# Antibody substitutions against a Mon2/Sec7/BIG1-like domain

The starting design was an antibody Fv set against a Mon2/Sec7/BIG1-like dimerisation and cyclophilin-binding domain-containing protein from flowering plants (Mesangiospermae). All structures and binding outcomes here were predicted by computation, not measured.

Target: MALMAVLESDLRALSAEARRRYPAVKDAAEHAILKLRCLSSPSEIANNEDILKIFLMACEVRTVKMSVIGLSCLQKLISHDVVAPSALKEILHTLKDLILEEQGSC

Starting design: VH: EVQLVESGGGLVQPGGSLRLSCAASGFTLRNYLMNWVRQAPGKGLEWVGQIFSVGTIETTHYAESVKGRFTISRDDSKNSLYLQMNSLKTEDTAVYYCARDDPDNDAMAYWGQGTTVTVSS VL: DIVMTQTPLSLSVTPGQPASISCKSSQSLVDIDGIIYLNWVLQKPGQSPQRLIYELSNRDSGVPDRFSGSGSGTDFTLKISRVEAEDVGVYYCMQDSYTFTFGQGTKLEIK

Structure prediction before any mutation:
């Protein structure tokens, strides 16, 4: 229960941060909040692609504030073992690609 | 360095179509908010529309004056942004610029050199 | 849509003298984070637009410190403390609080 409440709070923060310039991210975060509220336990997060992907999207937007939210949330998910192995692989691949792109920027 | 180069402008008759391109270099176009802005001869700047893509999400927004006639798209493999203009009107005559937002510093930090569209009988 | 209204539309200034350009928005540009999303863009003769000031008062890299932006939630001012010949062009205020809109522009000329 503490994890679910923290994740909802983080999604609300992401929604607020994205509202001005990234309304698609705001809407995705709000959709993810609704999905999260329908779950009976944190273990069900592993089966919800929409919930997992919004935090990756926060990192991909390339703003400092949203990246901090996204990475913090991904860390929480991984540390509570609610990420399926296939989703973990996708998360790490996406983060690796973002790091490589950043190093290639002048 | 960040560079944006527009092309594809030209002379077209009212009711015609034209496709503009914006080639990006010095950054990867993916995940940046990109804008089209135009300037009619002797007039000020007018925002045309924007595209933002992240993950599987892609959104576009358009000024009311072009909605339904213009479509913004991108091709990540060519690192390019496009503006498809249909049902062109004489009031669409302008220099068209592409512009990239700075994710942390706000809108339209980087501008291209522009490409000219003339809609005339 | 947020309407941006600039005054004057044209300004003729003796070199070395100050210039001031006003911009008013139809609604507040203050966001819930306390930041004012008002920008100034300069288009020099024959050139593309270039951003000059962002978030009310922050100068972009390479912009001389004789340029300053200030204002409140709906009333904004760009000041040039000492106008130089290279400052000629059209100055636009632009909001990015909700989508994007530009003022009509202010043409700065040297007397």
């Amino acid at each position: 229960m503490a994890l679910m409440a923290v994740l909802e709070s983080d999604l609300r923060a992401l929604s607020a941060e994205a509202r001005r310039r990234y309304p698609a991210v705001k809407d995705a975060a709000e959709h993810a909040i609704l999905k999260l509220r329908c779950l009976s336990s944190p273990s069900e997060i592993a089966n919800n692609e929409d919930i997992l992907k919004i935090f990756l999207m926060a990192c991909e937007v390339r703003t400092v504030k949203m990246s901090v939210i996204g990475l913090s949330c991904l860390q929480k998910l991984i540390s509570h073992d609610v990420v399926a192995p296939s989703a973990l692989k996708e998360i790490l691949h996406t983060l690796k690609d973002l790091i490589l792109e950043e190093q290639g920027s002048c | 360095e960040v560079q944006l180069v527009e092309s594809g402008g030209g002379l077209v008759q009212p009711g015609g179509s034209l496709r503009l391109s914006c080639a990006a270099s010095g950054f990867t176009l993916r995940n940046y908010l990109m804008n089209w802005v135009r300037q009619a001869p002797g007039k000020g700047l007018e925002w045309v529309g924007q595209i933002f893509s992240v993950g599987t999400i892609e959104t576009t927004h358009y000024a009311e004056s072009v909605k339904g006639r213009f479509t913004i798209s991108r091709d990540d493999s060519k690192n390019s942004l496009y503006l498809q203009m249909n049902s062109l009107k004489t009031e669409d005559t302008a220099v068209y610029y592409c512009a990239r937002d700075d994710p942390d510093n706000d809108a339209m930090a980087y501008w291209g050199q522009g490409t000219t569209v003339t809609v005339s009988s | 849509d947020i309407v941006m209204t600039q005054t004057p539309l044209s300004l003729s200034v003796t070199p070395g003298q100050p210039a001031s350009i006003s911009c008013k928005s139809s609604q507040s540009l203050v966001d819930i984070d306390g930041i004012i999303y008002l920008n100034w863009v300069l288009q020099k003769p024959g050139q593309s637009p270039q951003r000059l000031i962002y978030e009310l008062s922050n100068r972009d890299s390479g912009v001389p410190d004789r340029f300053s932006g200030s204002g409140s939630g709906t009333d904004f001012t760009l000041k040039i403390s000492r106008v130089e010949a290279e400052d000629v062009g059209v100055y636009y205020c632009m909001q990015d609080s909700y989508t994007f809109t530009f003022g009509q522009g202010t043409k700065l000329e040297i007397k």

Binder residues carry H: (heavy) or L: (light), target residues have no prefix, and numbering is sequential along each chain.

The Fv straddled two target patches. In the first, acidic residues met a run of arginines: L:D31 paired with R19, L:D96 with R20, H:D101 with R21, and H:D106 with both R20 and R21. The second, from M57 to V64, lay under the heavy-chain loops. H:F52 linked the patches by resting on Y22 and V61.

## H:D102A+H:D106Y+L:S97Y

With these substitutions introduced, binding was predicted to weaken. H:D102 had hydrogen-bonded to R21 through its backbone, H:D106 had formed salt bridges, and L:S97 had only grazed R20. The mutant could not be placed reliably. Removing negative charge beside arginines plausibly hurt, but no single substitution could be blamed.

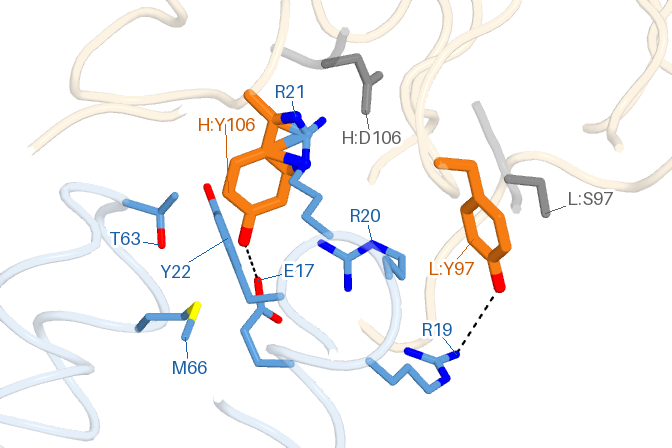
H:D106Y and L:S97Y near R20 and R21, with old side chains gray, new ones orange and target residues blue. Throughout, dashed lines are the polar contacts of just the one model drawn; only those that persist from model to model count as bonds in the text.

## H:F52L

This mutant behaved in the model as a poorer binder than the start. The CDR-H2 phenylalanine had lain against Y22 and V61, whereas leucine gave no dependable pose. Leucine is also hydrophobic, so the ring's size or flat face probably mattered.

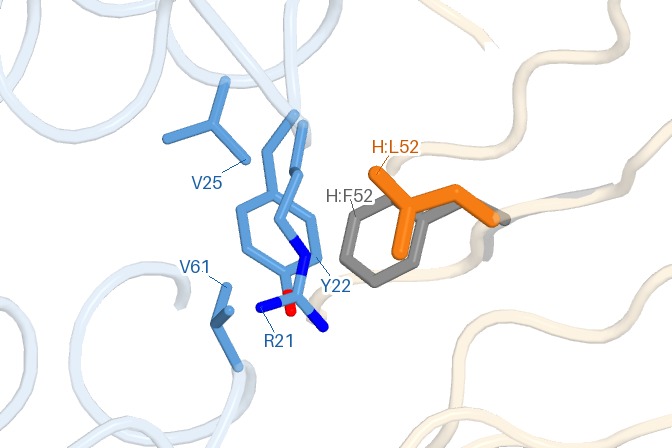
H:F52L overlaid on the earlier pose, near Y22, V25 and V61.

## H:Y32Q+H:L33Y+H:T59Y

Checked in silico, this combination looked like a downgrade, and the start remained the current lead. H:Y32 had leaned on R62, H:L33 on R21 and H:T59 on A24. The mutant's placement was uncertain, so losing one ring or crowding in others could have been responsible.

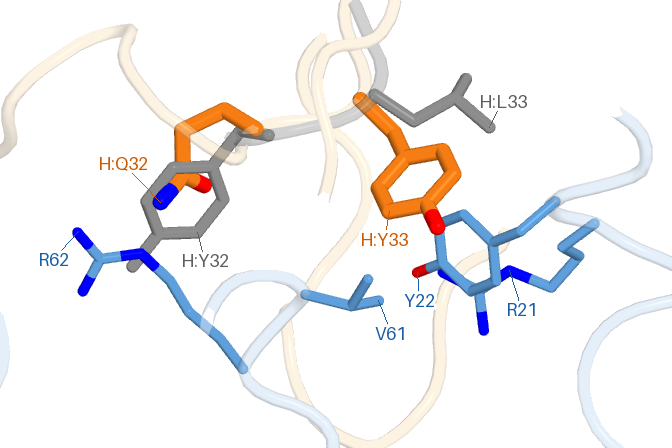
H:L33Y and H:Y32Q overlaid on the earlier pose, near R21, Y22 and R62.

## L:S97L

Predicted affinity improved with L:S97L, which became the current lead. Where serine had brushed R20, leucine hydrogen-bonded to it through the backbone. Its CDR-L3 neighbours also engaged, L:Y98 with R20 and L:F100 with R21. Leucine's side chain cannot hydrogen-bond, so it may have helped by shaping the loop.

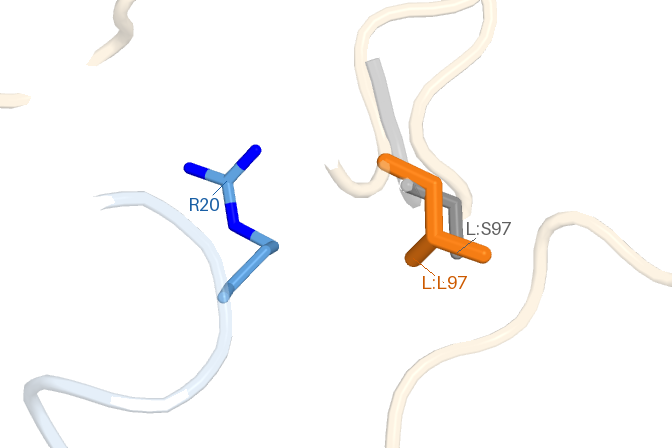
L:S97L beside R20.

## H:G55F+H:P103E+H:D106Y

When these were introduced, modelled binding fell sharply and no credible pose emerged. The H:G55 backbone had bonded to E60, H:P103 had touched R62, and H:D106 had paired with R20 while lying against R21. Glycine and proline often set loop geometry, so distortion was as plausible a cause as the lost charge.

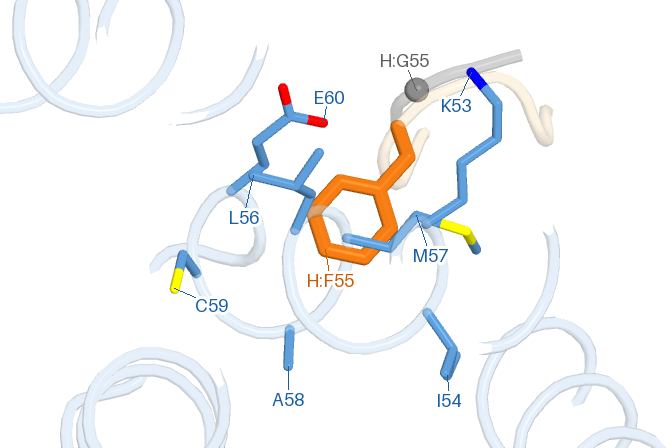
H:G55F overlaid on the earlier pose, near M57 and E60.

## L:D31Q

This mutant was predicted to be a severely compromised binder. The CDR-L1 aspartate had formed a salt bridge with R19, and with longer, neutral glutamine the complex became uncertain. Glutamine presumably gave up that attraction without supplying a useful contact in return.

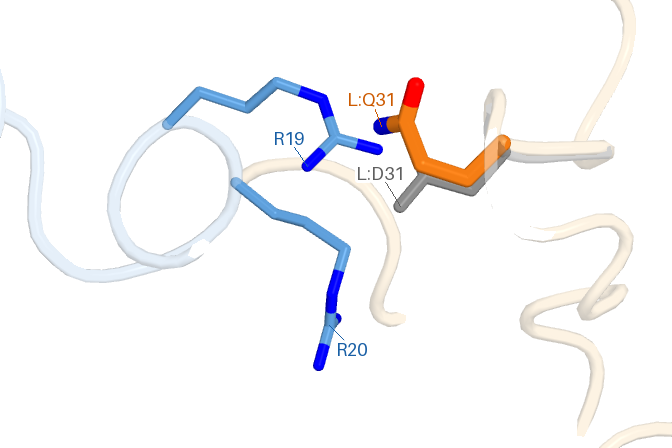
L:D31Q overlaid on the earlier pose, near R19 and R20.

## L:Y98L

In silico, L:Y98L looked like a wash and was not kept. Tyrosine had rested on R20, while leucine made no consistent contact, and the L:L97 backbone bond to R20 disappeared too. Neither contact therefore seemed essential.

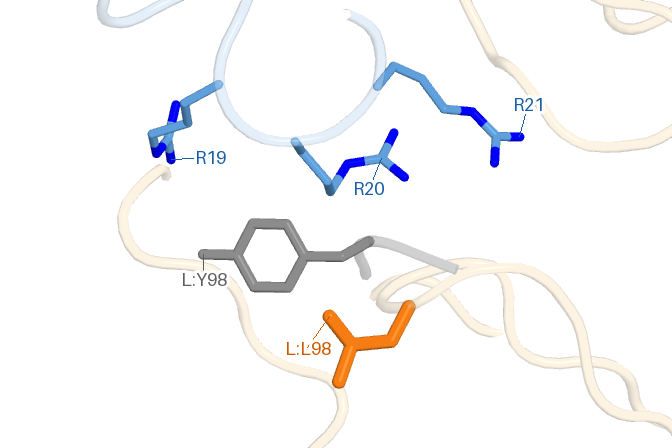
L:Y98L near R19, R20 and R21.

## L:L97I

Computed affinity with L:L97I did not depart appreciably from the current lead, so leucine stayed. Isoleucine only skimmed R20, and both the backbone bond and the L:Y98 packing were lost. This suggested that the earlier gain over serine owed more to a bulky aliphatic side chain than to those contacts.

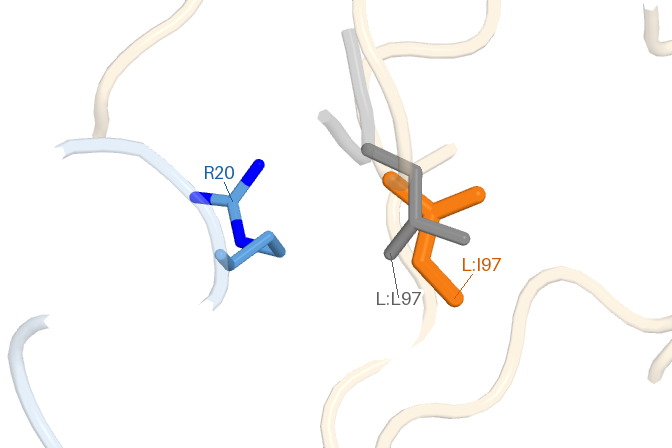
L:L97I beside R20.

## H:F52G

With glycine here, binding was expected to weaken greatly. Nothing remained of the side chain that had covered Y22 and V61, and no reliable pose was found. Together with the leucine result, this marked the ring as a likely anchor.

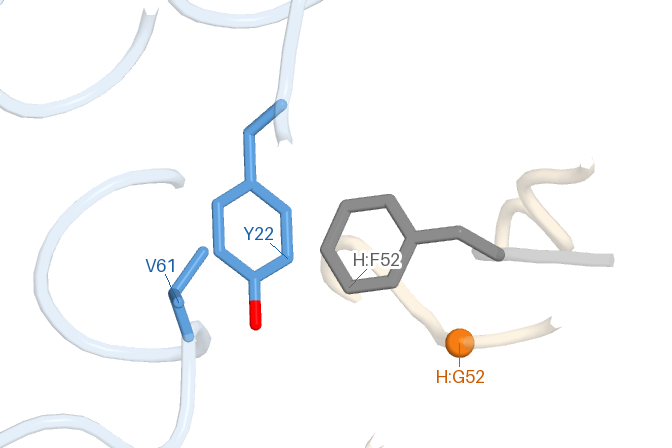
H:F52G beside Y22 and V61.

## H:T59I

This mutant behaved computationally as a far poorer binder, with no convincing placement. Threonine had made only glancing contact with A24 in the current lead, so the contacts did not explain the loss. Its hydroxyl may have supported CDR-H2 itself.

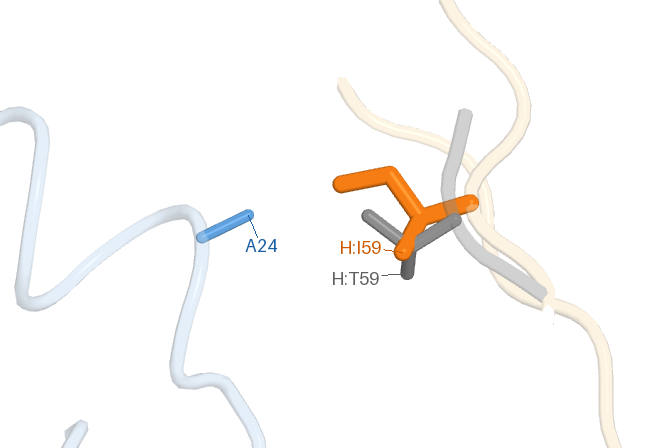
H:T59I overlaid on the earlier pose, beside A24.

## L:Y37A

On modelling, L:Y37A looked like a major downgrade. Tyrosine had lain against R20, and the alanine mutant could not be positioned with confidence. An aromatic ring offers arginine a broad surface, which a methyl group probably could not replace.

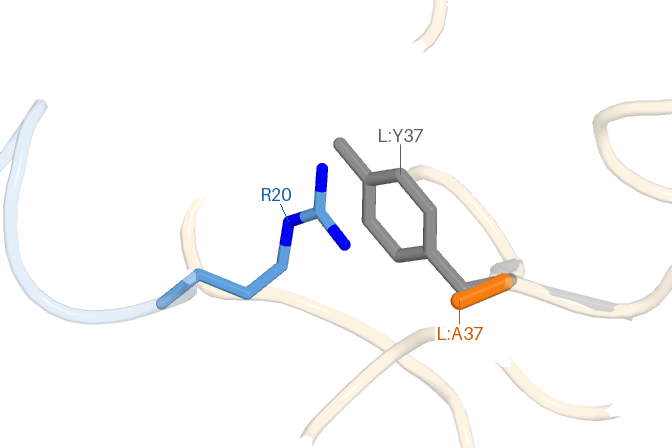
L:Y37A overlaid on the earlier pose, beside R20.

## L:F100N

The affinity prediction for L:F100N was an improvement, and it joined the current lead. Phenylalanine had pressed against R21, whereas asparagine scarcely reached it, so added contact was not the explanation. A smaller, polar residue may have fitted better beside the charged arginine.

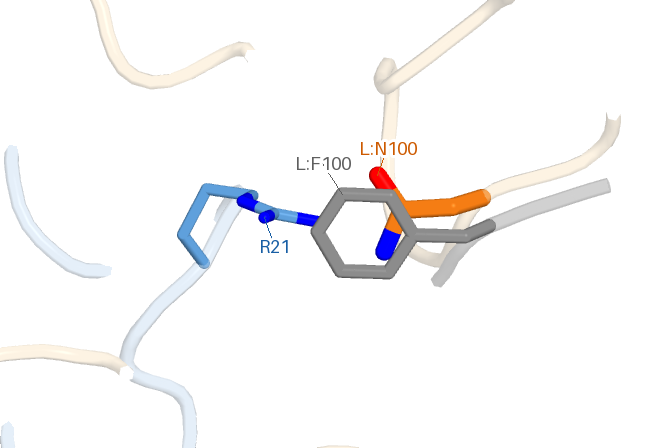
L:F100N beside R21.

## H:I57V

With valine introduced, binding was predicted to stay about the same, and isoleucine was retained. Both packed against A24 and M57, so the extra carbon seemed dispensable. Elsewhere, H:P103 gained contact with T63 while H:V54 lost V61.

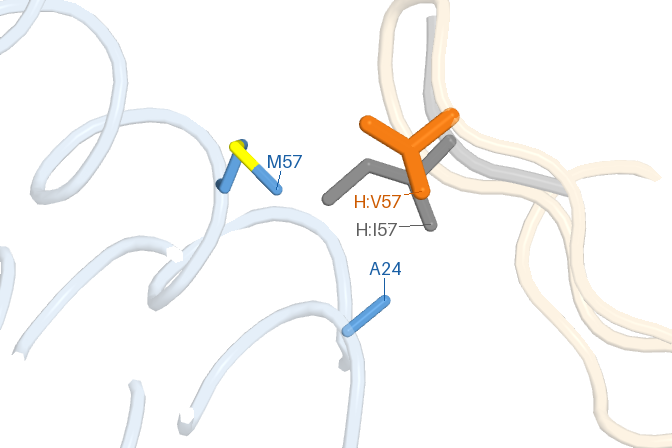
H:I57V beside A24 and M57.

## H:N31G

This mutant was modelled as an improved binder and became the current lead. Asparagine had packed against E60 and bonded to its backbone. Glycine instead made a backbone-to-backbone hydrogen bond with R62.

Other contacts shifted too. H:L33 reached Y22, and H:F52 and H:I57 reached V25, while H:V54 lost V61, H:P103 lost R62, and H:D104 lost its bond to V64. Glycine's small size and flexibility may have let the heavy chain settle more favourably.

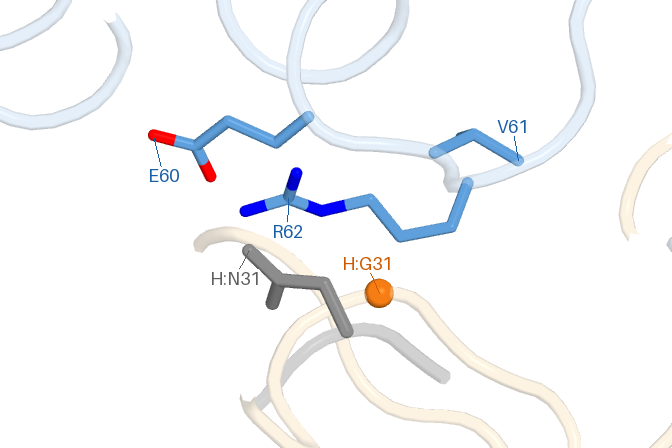
H:N31G near E60, V61 and R62.

## H:D104S+H:D106Q+L:D31Y

Checked in silico, this combination looked like an upgrade and was carried forward. At H:106, glutamine exchanged the R20 salt bridge for hydrogen bonds to E17 and R20, plus packing against T63. At L:31, tyrosine gave up the R19 salt bridge to lie against R20 and bond to its backbone. H:104 stayed marginal to V64, and H:L33 lost R21.

An amide can both donate and accept hydrogen bonds, which suits a site between an acid and an arginine. Tyrosine may have supplied the compensation that L:D31Q lacked, although no mutant isolated any of these substitutions.

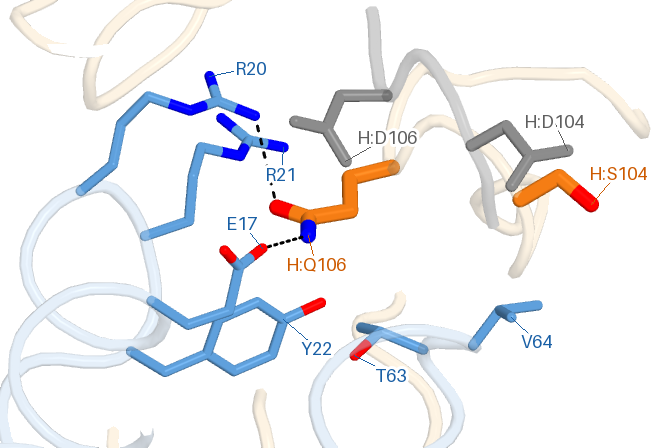
H:D106Q and H:D104S near E17, R20, T63 and V64.

## L:I32E

Predicted affinity with L:I32E was about level with the current lead, so it was not adopted. Isoleucine had hardly met R19, whereas glutamate formed a salt bridge with it. The cost of stripping water from the charges may have offset their attraction.

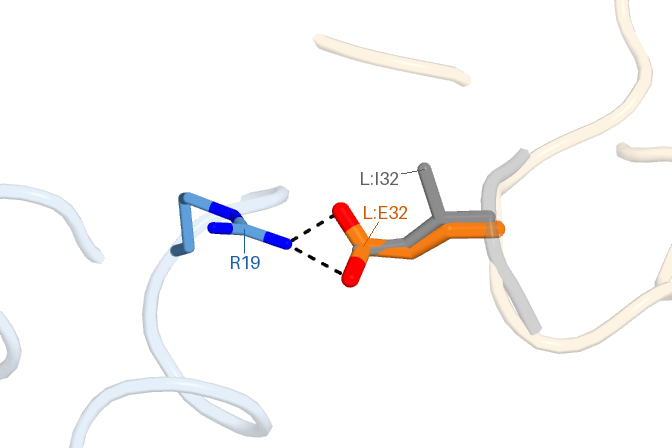
L:I32E beside R19.

## The final design and what the target wanted

The best design carried H:N31G+H:D104S+H:D106Q+L:D31Y+L:S97L+L:F100N. It was predicted to bind far better than the start, with a confidently modelled interface.

Final design: VH: EVQLVESGGGLVQPGGSLRLSCAASGFTLRGYLMNWVRQAPGKGLEWVGQIFSVGTIETTHYAESVKGRFTISRDDSKNSLYLQMNSLKTEDTAVYYCARDDPSNQAMAYWGQGTTVTVSS VL: DIVMTQTPLSLSVTPGQPASISCKSSQSLVYIDGIIYLNWVLQKPGQSPQRLIYELSNRDSGVPDRFSGSGSGTDFTLKISRVEAEDVGVYYCMQDLYTNTFGQGTKLEIK

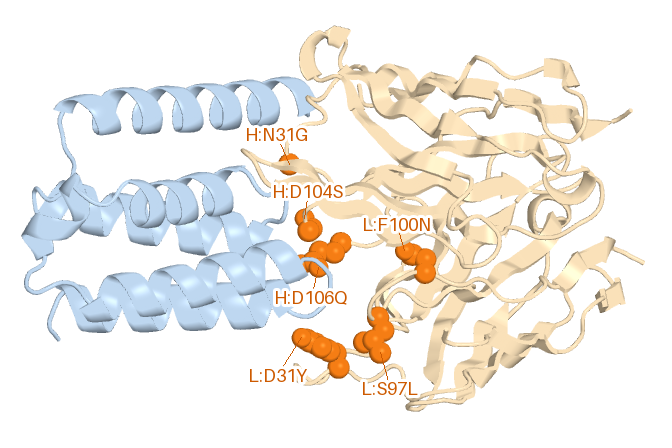
The final complex, with the target pale blue, the binder pale orange and side chains that differ from the start as orange spheres.

The predictions favoured surrounding R20 and R21 with aromatic and polar partners. L:Y31 and L:Y37 lay against R20 and H:Q106 hydrogen-bonded to it, while R21 had a salt bridge from H:D101 and, in the final model, a hydrogen bond from L:N100. Leucine or isoleucine suited L:97.

Across the rest of the site, they favoured phenylalanine at H:52 against Y22, V25 and V61, isoleucine or valine at H:57 against A24 and M57, and glycine at H:31 beside R62.

They disfavoured shrinking H:F52 or L:Y37, isoleucine at H:59 and glutamine at L:31. Tyrosine at H:106 was suspect, though it appeared only in combinations. Despite the target's many arginines, adding salt bridges was not a dependable route to better predicted binding.